# Changes to a minibinder against GldH

The target was the gliding motility lipoprotein GldH from Flammeovirgaceae.

Target sequence: MYIKNFLLFGILGLSLLAACDSSRVVEEYVDYTEGNWYYDSVANFEVDIRDTTQDYNIYFNVRNSIAYPFYNLYIQYELSDSSGRLLRSNLQEFTLMHAKTGEPFGETASPAGEGIGLLYTHQFPLLNTYKFESAGTYTFRFNQYMQPDTLPGIYNVGIRVEKAKK

Starting binder, an 84-residue minibinder: QPLTEKEKFERFKKFVVENGKLPKNISEDAMKSVFRVLRALYAAQNSGNDLAKVAEDFKSPYSPDELIELAKTPKVAEFLATLN

Predicted complex (target, then binder):
């Protein structure tokens, strides 16, 4: 009876954890503690793909404060395979605020600390239902293509990769 | 090994001097602004972005139409291609 009850709780607990993580492959961020994304600071993420029969949804994530002075954000992204061969290279525009009102879109987060204020979290579709041709480690690189050398009001840049639903 | 963004700009400055594509007395800040919009326009052409919108979103001493025409110039396009 004791061992039987222990196994039941263990199986249930493992099932819940598996269900919570079943679609997520990776979700990672680079932190810019002072809220500055420098022109030469390329955000670089490695993603391991094992199942090439699966489609994936890929997101560009960013957290900004109200100090961010533009309504939009241009990102050059690159996708490379494990040999370093460039598979995709695209300029993407993301809209962080209403152009006419200046009202932020993103979901607010709790204050990050003294003097920072609210952070607005954005998860933007980058590639929908993307299929990798081979298993391996892929590299996503994000470079800010705005005009200032130091892009203010950006505290985090990240990626999410998840399995797409059929 | 990929070029840094600083190395790309240094190559752009050399290209401008060798090819006379910008006024000789242009400030370094103005040259950097032109480089960044030209690089964005080159990327936008390859990505299917609205070139007019991209050119309008960047501050520059030149008009959006002038920037687009410059980005499409064969020698300029060939140069920008060498950076990627």
């Amino acid at each position: 009876m004791y061992i039987k009850n222990f196994l039941l709780f263990g199986i249930l607990g493992l099932s819940l954890l598996a269900a919570c993580d079943s679609s997520r492959v990776v979700e990672e961020y680079v932190d810019y503690t002072e809220g500055n994304w420098y022109y030469d600071s390329v955000a670089n993420f490695e993603v391991d793909i094992r199942d090439t029969t699966q489609d994936y949804n890929i997101y560009f994530n960013v957290r900004n404060s109200i100090a961010y002075p533009f309504y939009n954000l241009y990102i050059q992204y690159e996708l490379s395979d494990s040999s370093g061969r460039l598979l995709r290279s695209n300029l993407q525009e993301f809209t962080l605020m209403h152009a006419k009102t200046g009202e932020p879109f993103g979901e607010t987060a709790s204050p990050a600390g003294e003097g920072i204020g609210l952070l607005y979290t954005h998860q933007f579709p980058l590639l929908n239902t993307y299929k990798f041709e081979s298993a391996g480690t892929y590299t996503f690189r994000f470079n800010q293509y705005m005009q200032p050398d130091t892009l203010p009001g950006i505290y985090n840049v990240g990626i999410r990769v998840e399995k797409a639903k059929k | 090994q990929p070029l840094t963004e600083k190395e790309k700009f240094e190559r752009f400055k050399k290209f401008v001097v060798e090819n006379g594509k910008l006024p000789k007395n242009i400030s370094e800040d103005a040259m950097k602004s032109v480089f960044r919009v030209l690089r964005a326009l080159y990327a936008a052409q390859n990505s299917g972005n609205d070139l007019a919108k991209v050119a309008e979103d960047f501050k520059s001493p030149y008009s959006p139409d002038e920037l687009i025409e410059l980005a499409k110039t064969p020698k300029v396009a060939e140069f920008l291609a060498t950076l990627n």

All structures and binding effects described here were computed, and none was measured.

## F58Y

In silico, F58Y sharply lowered affinity relative to the starting design, which served as the baseline. Binder F58 sat in a loop and rested against target Y74 and Q147. With tyrosine there, the complex could not be modelled reliably. The added hydroxyl may have lacked room or a hydrogen-bonding partner.

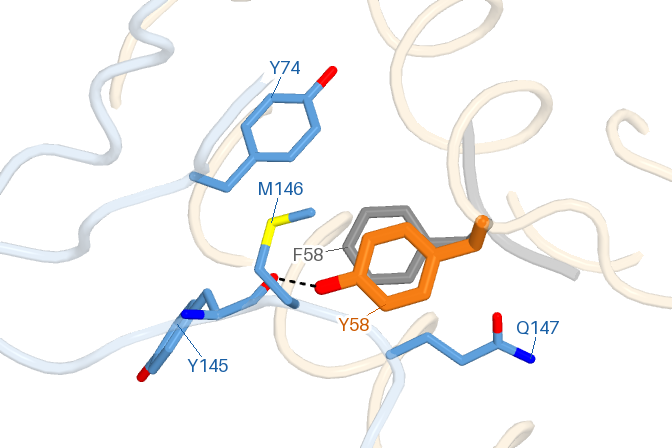
F58Y near target Y74, Y145, M146 and Q147, with the old side chain in gray, the new one in orange and target residues in blue. Here and below, any dashes link polar atoms that lie close in one sampled model; a bond that most other predictions lack is treated as absent in the text.

## F35Y

The F35Y candidate's predicted binding paralleled the baseline's, and the change was not kept. Neither ring at this helix 2 position touched the target consistently. Binder R39 gained a hydrogen bond to target Y145, with no evident benefit.

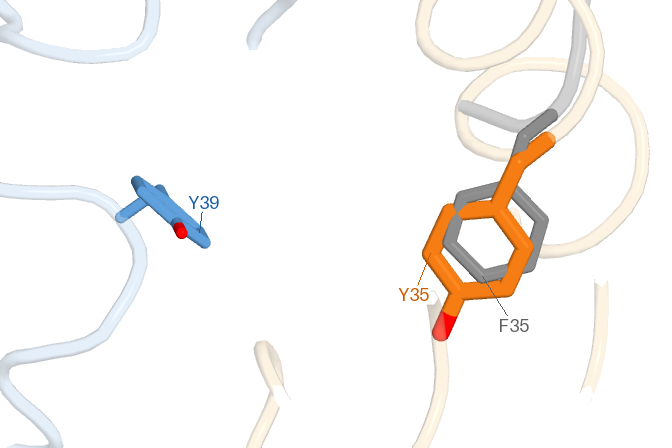
F35Y, shown with target Y39.

## F58T

The F58T substitution greatly reduced predicted affinity and left the binding mode uncertain. Threonine is short and branched, and probably could not replace the flat surface that phenylalanine laid against target Y74 and Q147. Together with F58Y, this suggested a site sensitive to side-chain size and shape.

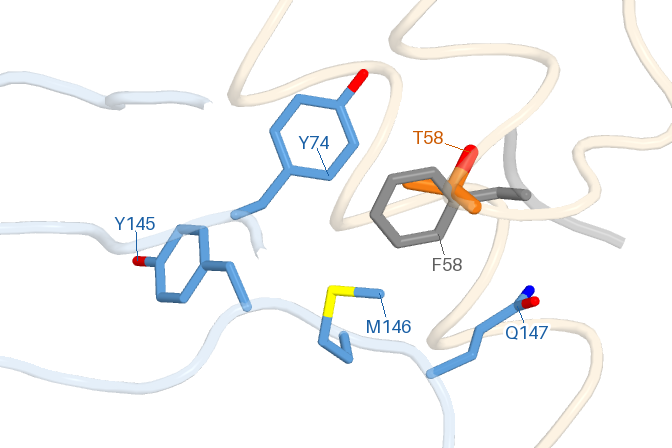
F58T laid onto the earlier design's pose, with target Y74, Y145, M146 and Q147.

## E5A, R39P, K53E and F58Y

With E5A, R39P, K53E and F58Y together, predicted binding deteriorated severely, and no dependable complex emerged. Binder E5, in helix 1, had touched target Y39 and D40 and hydrogen-bonded to D40 and N143. Binder R39 had leaned on target Y145, and proline there risked breaking helix 2. Binder K53, in helix 3, had formed a hydrogen bond with target Y71 and a salt bridge with E93, which glutamate would be expected to repel. Since F58Y had been very damaging alone, the cost of the other changes remained unknown.

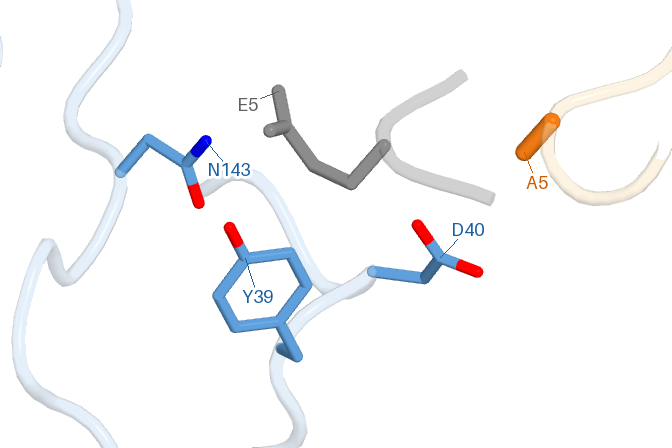
E5A laid onto the earlier design's pose, with target Y39, D40 and N143.

## N84S

As for N84S, the binder ended up with weaker predicted binding. The C-terminal asparagine had made no lasting target contact, and serine only grazed target E78. Far along the chain, binder E5 lost its backbone hydrogen bond to target D40, an effect the local contacts did not explain.

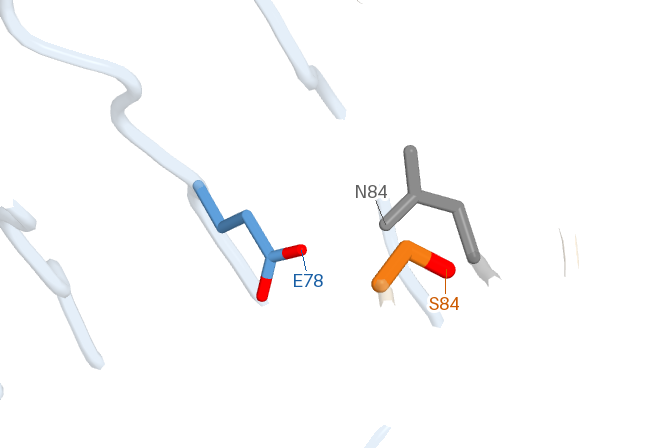
N84S, shown with target E78.

## F35L

F35L appeared inconsequential for predicted binding, so the starting design remained the baseline. Leucine, like phenylalanine, made no consistent target contact. Binder E5 lost its hydrogen bonds to target D40 and N143, and binder R39 stopped resting on target Y145, which suggested that these contacts were dispensable in this setting.

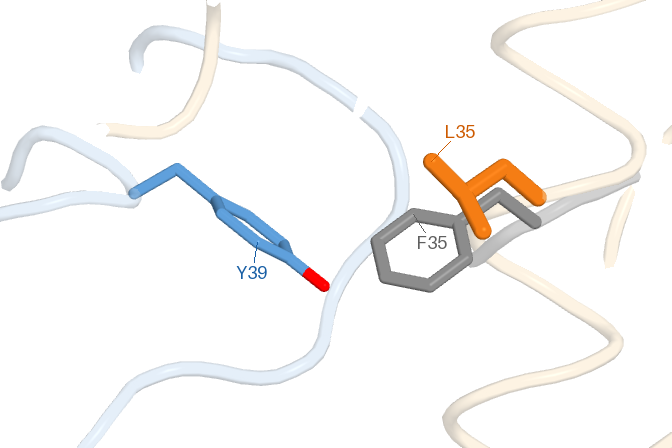
F35L, shown with target Y39.

## K32I, A40P and A43G

In silico, combining K32I, A40P and A43G lowered affinity steeply and left the binder without a trustworthy placement. All three lay in helix 2. Isoleucine could not keep the salt bridge from binder K32 to target D149. Both alanines had lightly brushed target L91 and Y145, with A43 also near Q76. Proline and glycine tend to destabilize helices, so a weakened helix 2 was plausible, though no change was tested alone.

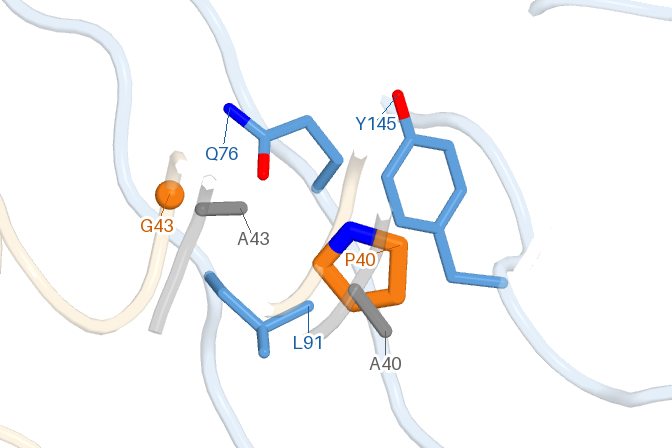
A40P and A43G, shown with target Q76, L91 and Y145.

## K59L

The K59L candidate matched the baseline in modelled binding and was not carried forward. This binder loop residue hydrogen-bonded to target Q147 through its backbone, and leucine did the same. The lysine's charge therefore seemed unnecessary.

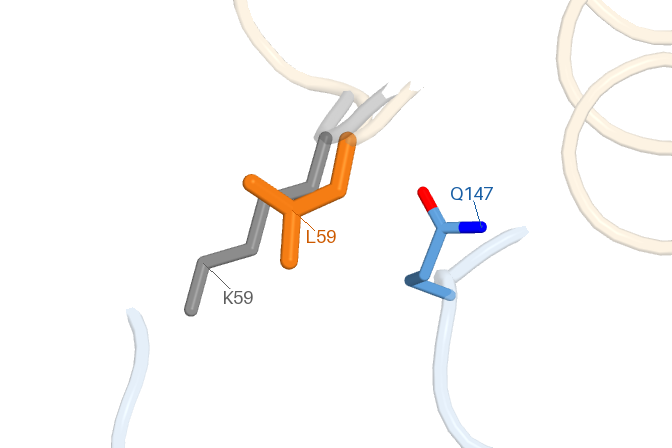
K59L, shown with target Q147.

## L38F

The L38F substitution enhanced predicted affinity, and this candidate became the baseline. Neither side chain at this helix 2 position engaged the target steadily. Elsewhere, binder A43 settled against target Y145, while binder E5 lost its hydrogen bond to target N143. The larger ring may have altered packing within the binder and so adjusted how helix 2 met the target.

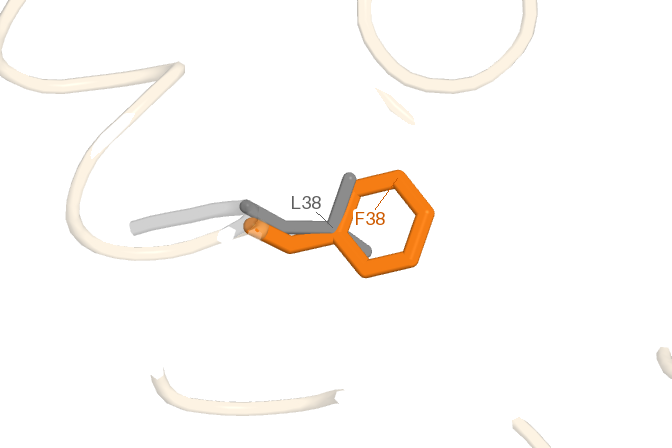
L38F, with no target residue close enough to be drawn.

## K6Y, R36H and A40Y

For K6Y, R36H and A40Y, the takeaway was a large drop in predicted binding, with no reliable pose. Binder R36, in helix 2, had formed a salt bridge with target D149 and a hydrogen bond to the backbone of Q147. Histidine, shorter and mostly uncharged, was unlikely to do both. Binder K6 had only skimmed target Y39 and D40, and binder A40 had skimmed L91 and Y145, so tyrosines might have crowded either site. These effects could not be separated.

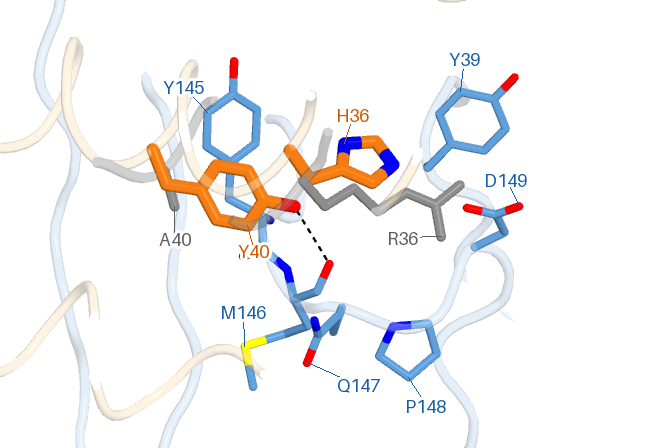
R36H and A40Y, shown with target Y39, Y145, M146, Q147, P148 and D149.

## P2K, N25E, N49M and F58H

As for P2K, N25E, N49M and F58H, the binder ended up binding better in the model, and all four loop changes entered the baseline. Binder M49 traded asparagine's hydrogen bond to the backbone of target L91 for packing against Y74, L91 and Q92, a largely nonpolar strand surface suited to a flexible, hydrophobic side chain. Binder H58 kept phenylalanine's contacts with target Y74, M146 and Q147 and added a hydrogen bond to the backbone of Y145. Unlike tyrosine or threonine, histidine offered a flat ring without extra length, which may explain its fit.

Binder K2 lay against target R141 despite their like charges, and binder E25 made no steady contact. Binder R39 gained hydrogen bonds to the backbone of target Y39 and Q144, and binder S33 switched from a backbone to a side-chain hydrogen bond with target Q147. Packing of binder R36 against target Q147 and of binder S47 against target N90 was lost. No single change could be credited with the gain.

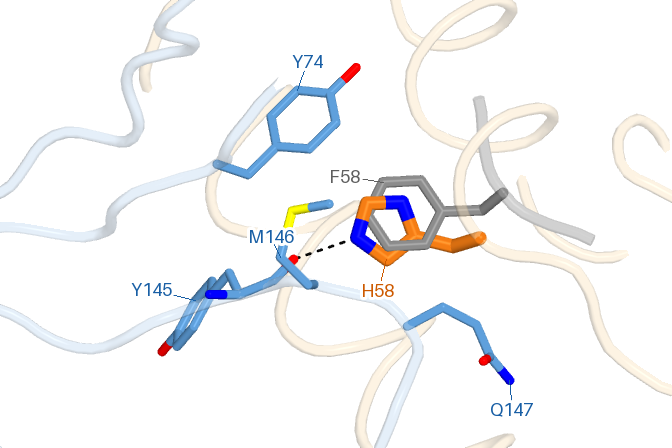
F58H, shown with target Y74, Y145, M146 and Q147.

## R39K, K53R and K59R

R39K, K53R and K59R together appeared highly detrimental to predicted binding. Binder K39 still touched target Y145 but lost arginine's contact with target Y39 and its hydrogen bonds to the backbone of Y39 and Q144. Binder R53 kept its links to target Y71 and E93 but not the hydrogen bond to Y74, while binder R59 preserved the backbone bond to target Q147. Binder R36 and H58 also lost some packing. Every charge was conserved, so side-chain shape and hydrogen-bond geometry probably mattered.

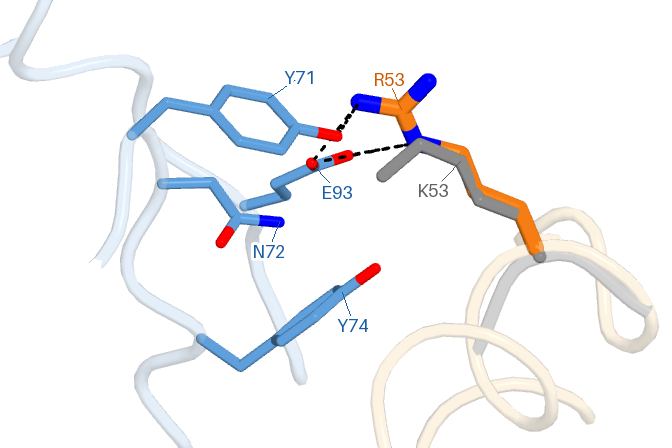
K53R, shown with target Y71, N72, Y74 and E93.

## S33Y

In silico, S33Y lowered affinity substantially. The serine in binder helix 2 had hydrogen-bonded to target Q147, whereas tyrosine merely lay against it. Binder K59 also lost its backbone bond to Q147, and binder E5 its packing against target Y39. The bulky ring seemed to disturb the polar contacts around Q147.

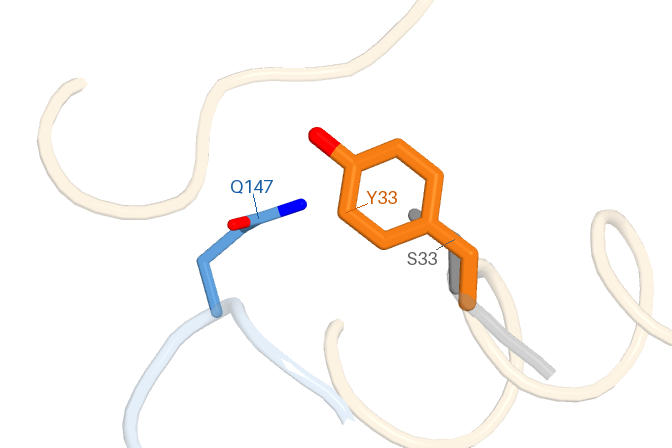
S33Y, shown with target Q147.

## F35W, R39K and D57N

The candidate with F35W, R39K and D57N fell far below the baseline in predicted binding, and its position on the target was uncertain. Binder F35 by now rested against target Y39, where tryptophan might have been too large. R39K again removed the arginine that bonded to the target's backbone. Binder D57, in helix 3, had hydrogen-bonded to target N72 and Y74 while sitting near the like-charged E93. Asparagine should have eased that repulsion, but any benefit was hidden in this combination.

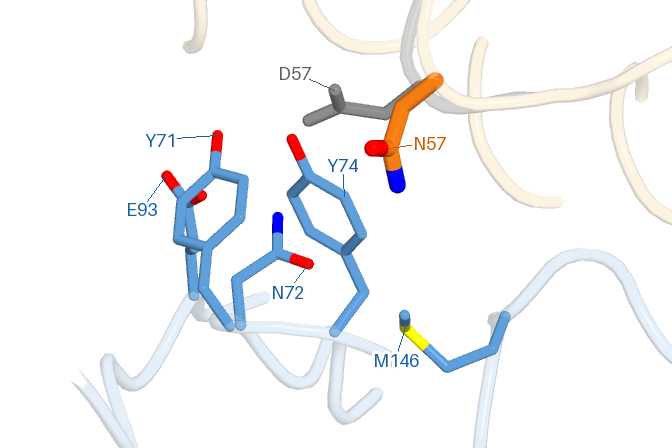
D57N, shown with target Y71, N72, Y74, E93 and M146.

## E5R

The E5R substitution reduced predicted affinity. Binder R5 kept the packing against target Y39 and D40 and added salt bridges to D40 and D149, while binder K59 lost its backbone bond to target Q147. Reaching those acids may have shifted the binder unfavorably, though the contacts did not settle the cause.

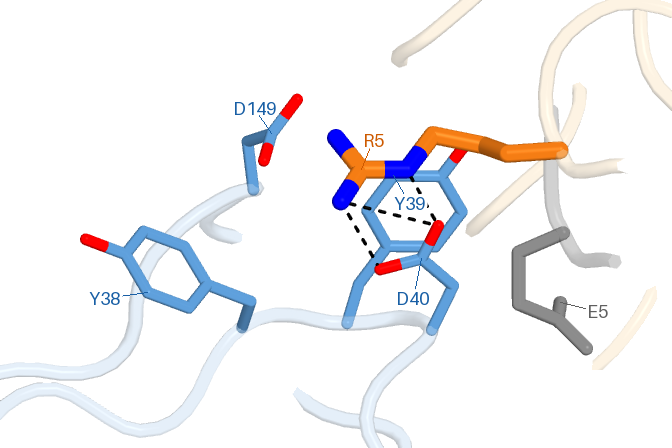
E5R with the old binder laid onto the new pose, shown with target Y38, Y39, D40 and D149.

## E5R, K6I and A43V

With E5R, K6I and A43V, predicted binding deteriorated markedly. This time binder R5 touched target Y39 and hydrogen-bonded to its backbone, forming no salt bridges, and binder I6 only grazed target D40. Binder V43 contacted target N90 and L91, whereas alanine had contacted L91 and Y145. Binder R39 gained a hydrogen bond to target Y145 but lost the one to the backbone of Y39. Binder S33 lost its bond to target Q147, and binder R36 its packing against target Y39. The drop exceeded that of E5R alone, implicating K6I, A43V or both; valine's branching may have displaced helix 2.

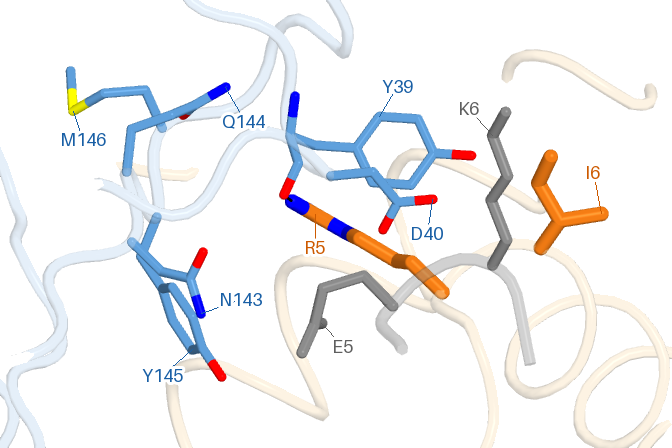
E5R and K6I, shown with target Y39, D40, N143, Q144, Y145 and M146.

## E5F, R39S, A43M and D57F

As for E5F, R39S, A43M and D57F, the binder ended up far worse in predicted binding, with no credible arrangement on the target. Phenylalanine at binder position 57 could not hydrogen-bond to target N72 and Y74, and serine at 39 was probably too short to reach the target's backbone. Methionine at 43 added bulk beside target L91 and Y145, as did phenylalanine at 5 beside target Y39 and D40. Any of these could have contributed.

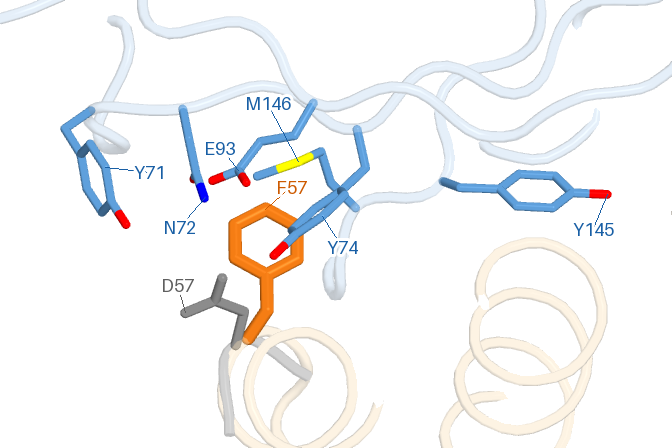
D57F laid onto the earlier design's pose, with target Y71, N72, Y74, E93, Y145 and M146.

## K14E, V34L and A71L

K14E, V34L and A71L together appeared beneficial to predicted binding and were kept. They lay in binder helices 1, 2 and 4, respectively, and none contacted the target consistently before or after. The leucines may have improved the binder's own packing, but the interface contacts did not explain the gain.

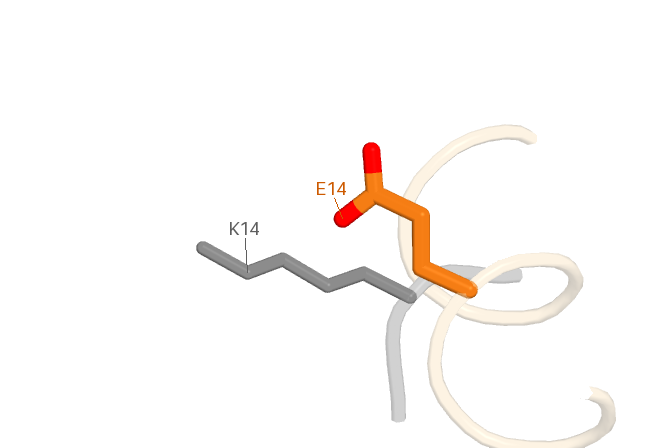
K14E, with no target residue close enough to be drawn.

## The final design

The best design carried P2K, K14E, N25E, V34L, L38F, N49M, F58H and A71L. Its predicted binding was far better than the starting design's, and its interface was modelled with confidence.

Final sequence: QKLTEKEKFERFKEFVVENGKLPKEISEDAMKSLFRVFRALYAAQNSGMDLAKVAEDHKSPYSPDELIELLKTPKVAEFLATLN

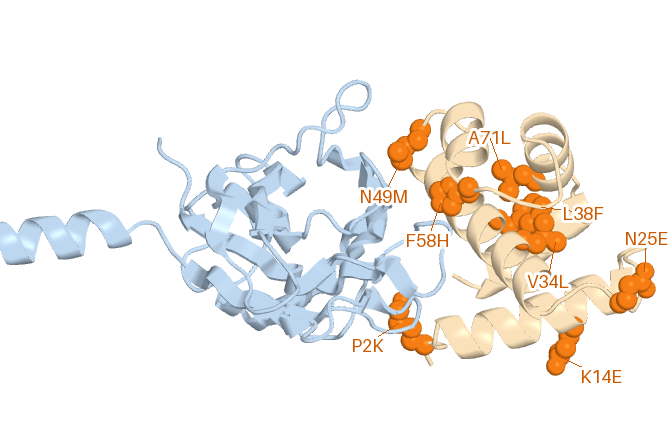
The whole final complex, with the target in pale blue, the binder in pale orange and side chains that differ from the start as orange spheres.

## What the predictions favored against GldH

On the target's strands, the predictions favored a mix of packing and polar contacts around Y74. Binder M49 and V54 supplied hydrophobic surface, and H58 a compact ring that also hydrogen-bonded to the backbone of target Y145. Binder K53 and D57 hydrogen-bonded to target Y74, with K53 also reaching Y71 and E93, and D57 reaching N72. Small side chains, binder A43 and S47, lay against target L91.

Along the target's loops, the predictions favored long basic side chains from helix 2. In the final model, binder K32 paired with target D149, binder R36 bonded to target Q144 and M146, and binder R39 engaged target Y145. Target Q147 took hydrogen bonds from the small, polar binder S33 and from the backbone at position 59, where leucine served as well as lysine. Binder E5, K6 and F35 covered the target's Y39 and D40 patch, and binder K2 formed a salt bridge with target E78.

Single changes argued against tyrosine or threonine at binder position 58, tyrosine at 33, arginine at 5 and serine at 84. Combined changes also cautioned, less specifically, against proline or glycine in helix 2, added bulk at 40 or 43, and replacing R36, R39, K53 or D57. The predictions also rewarded larger hydrophobic residues away from the interface, clearly at 38 and possibly at 34 and 71.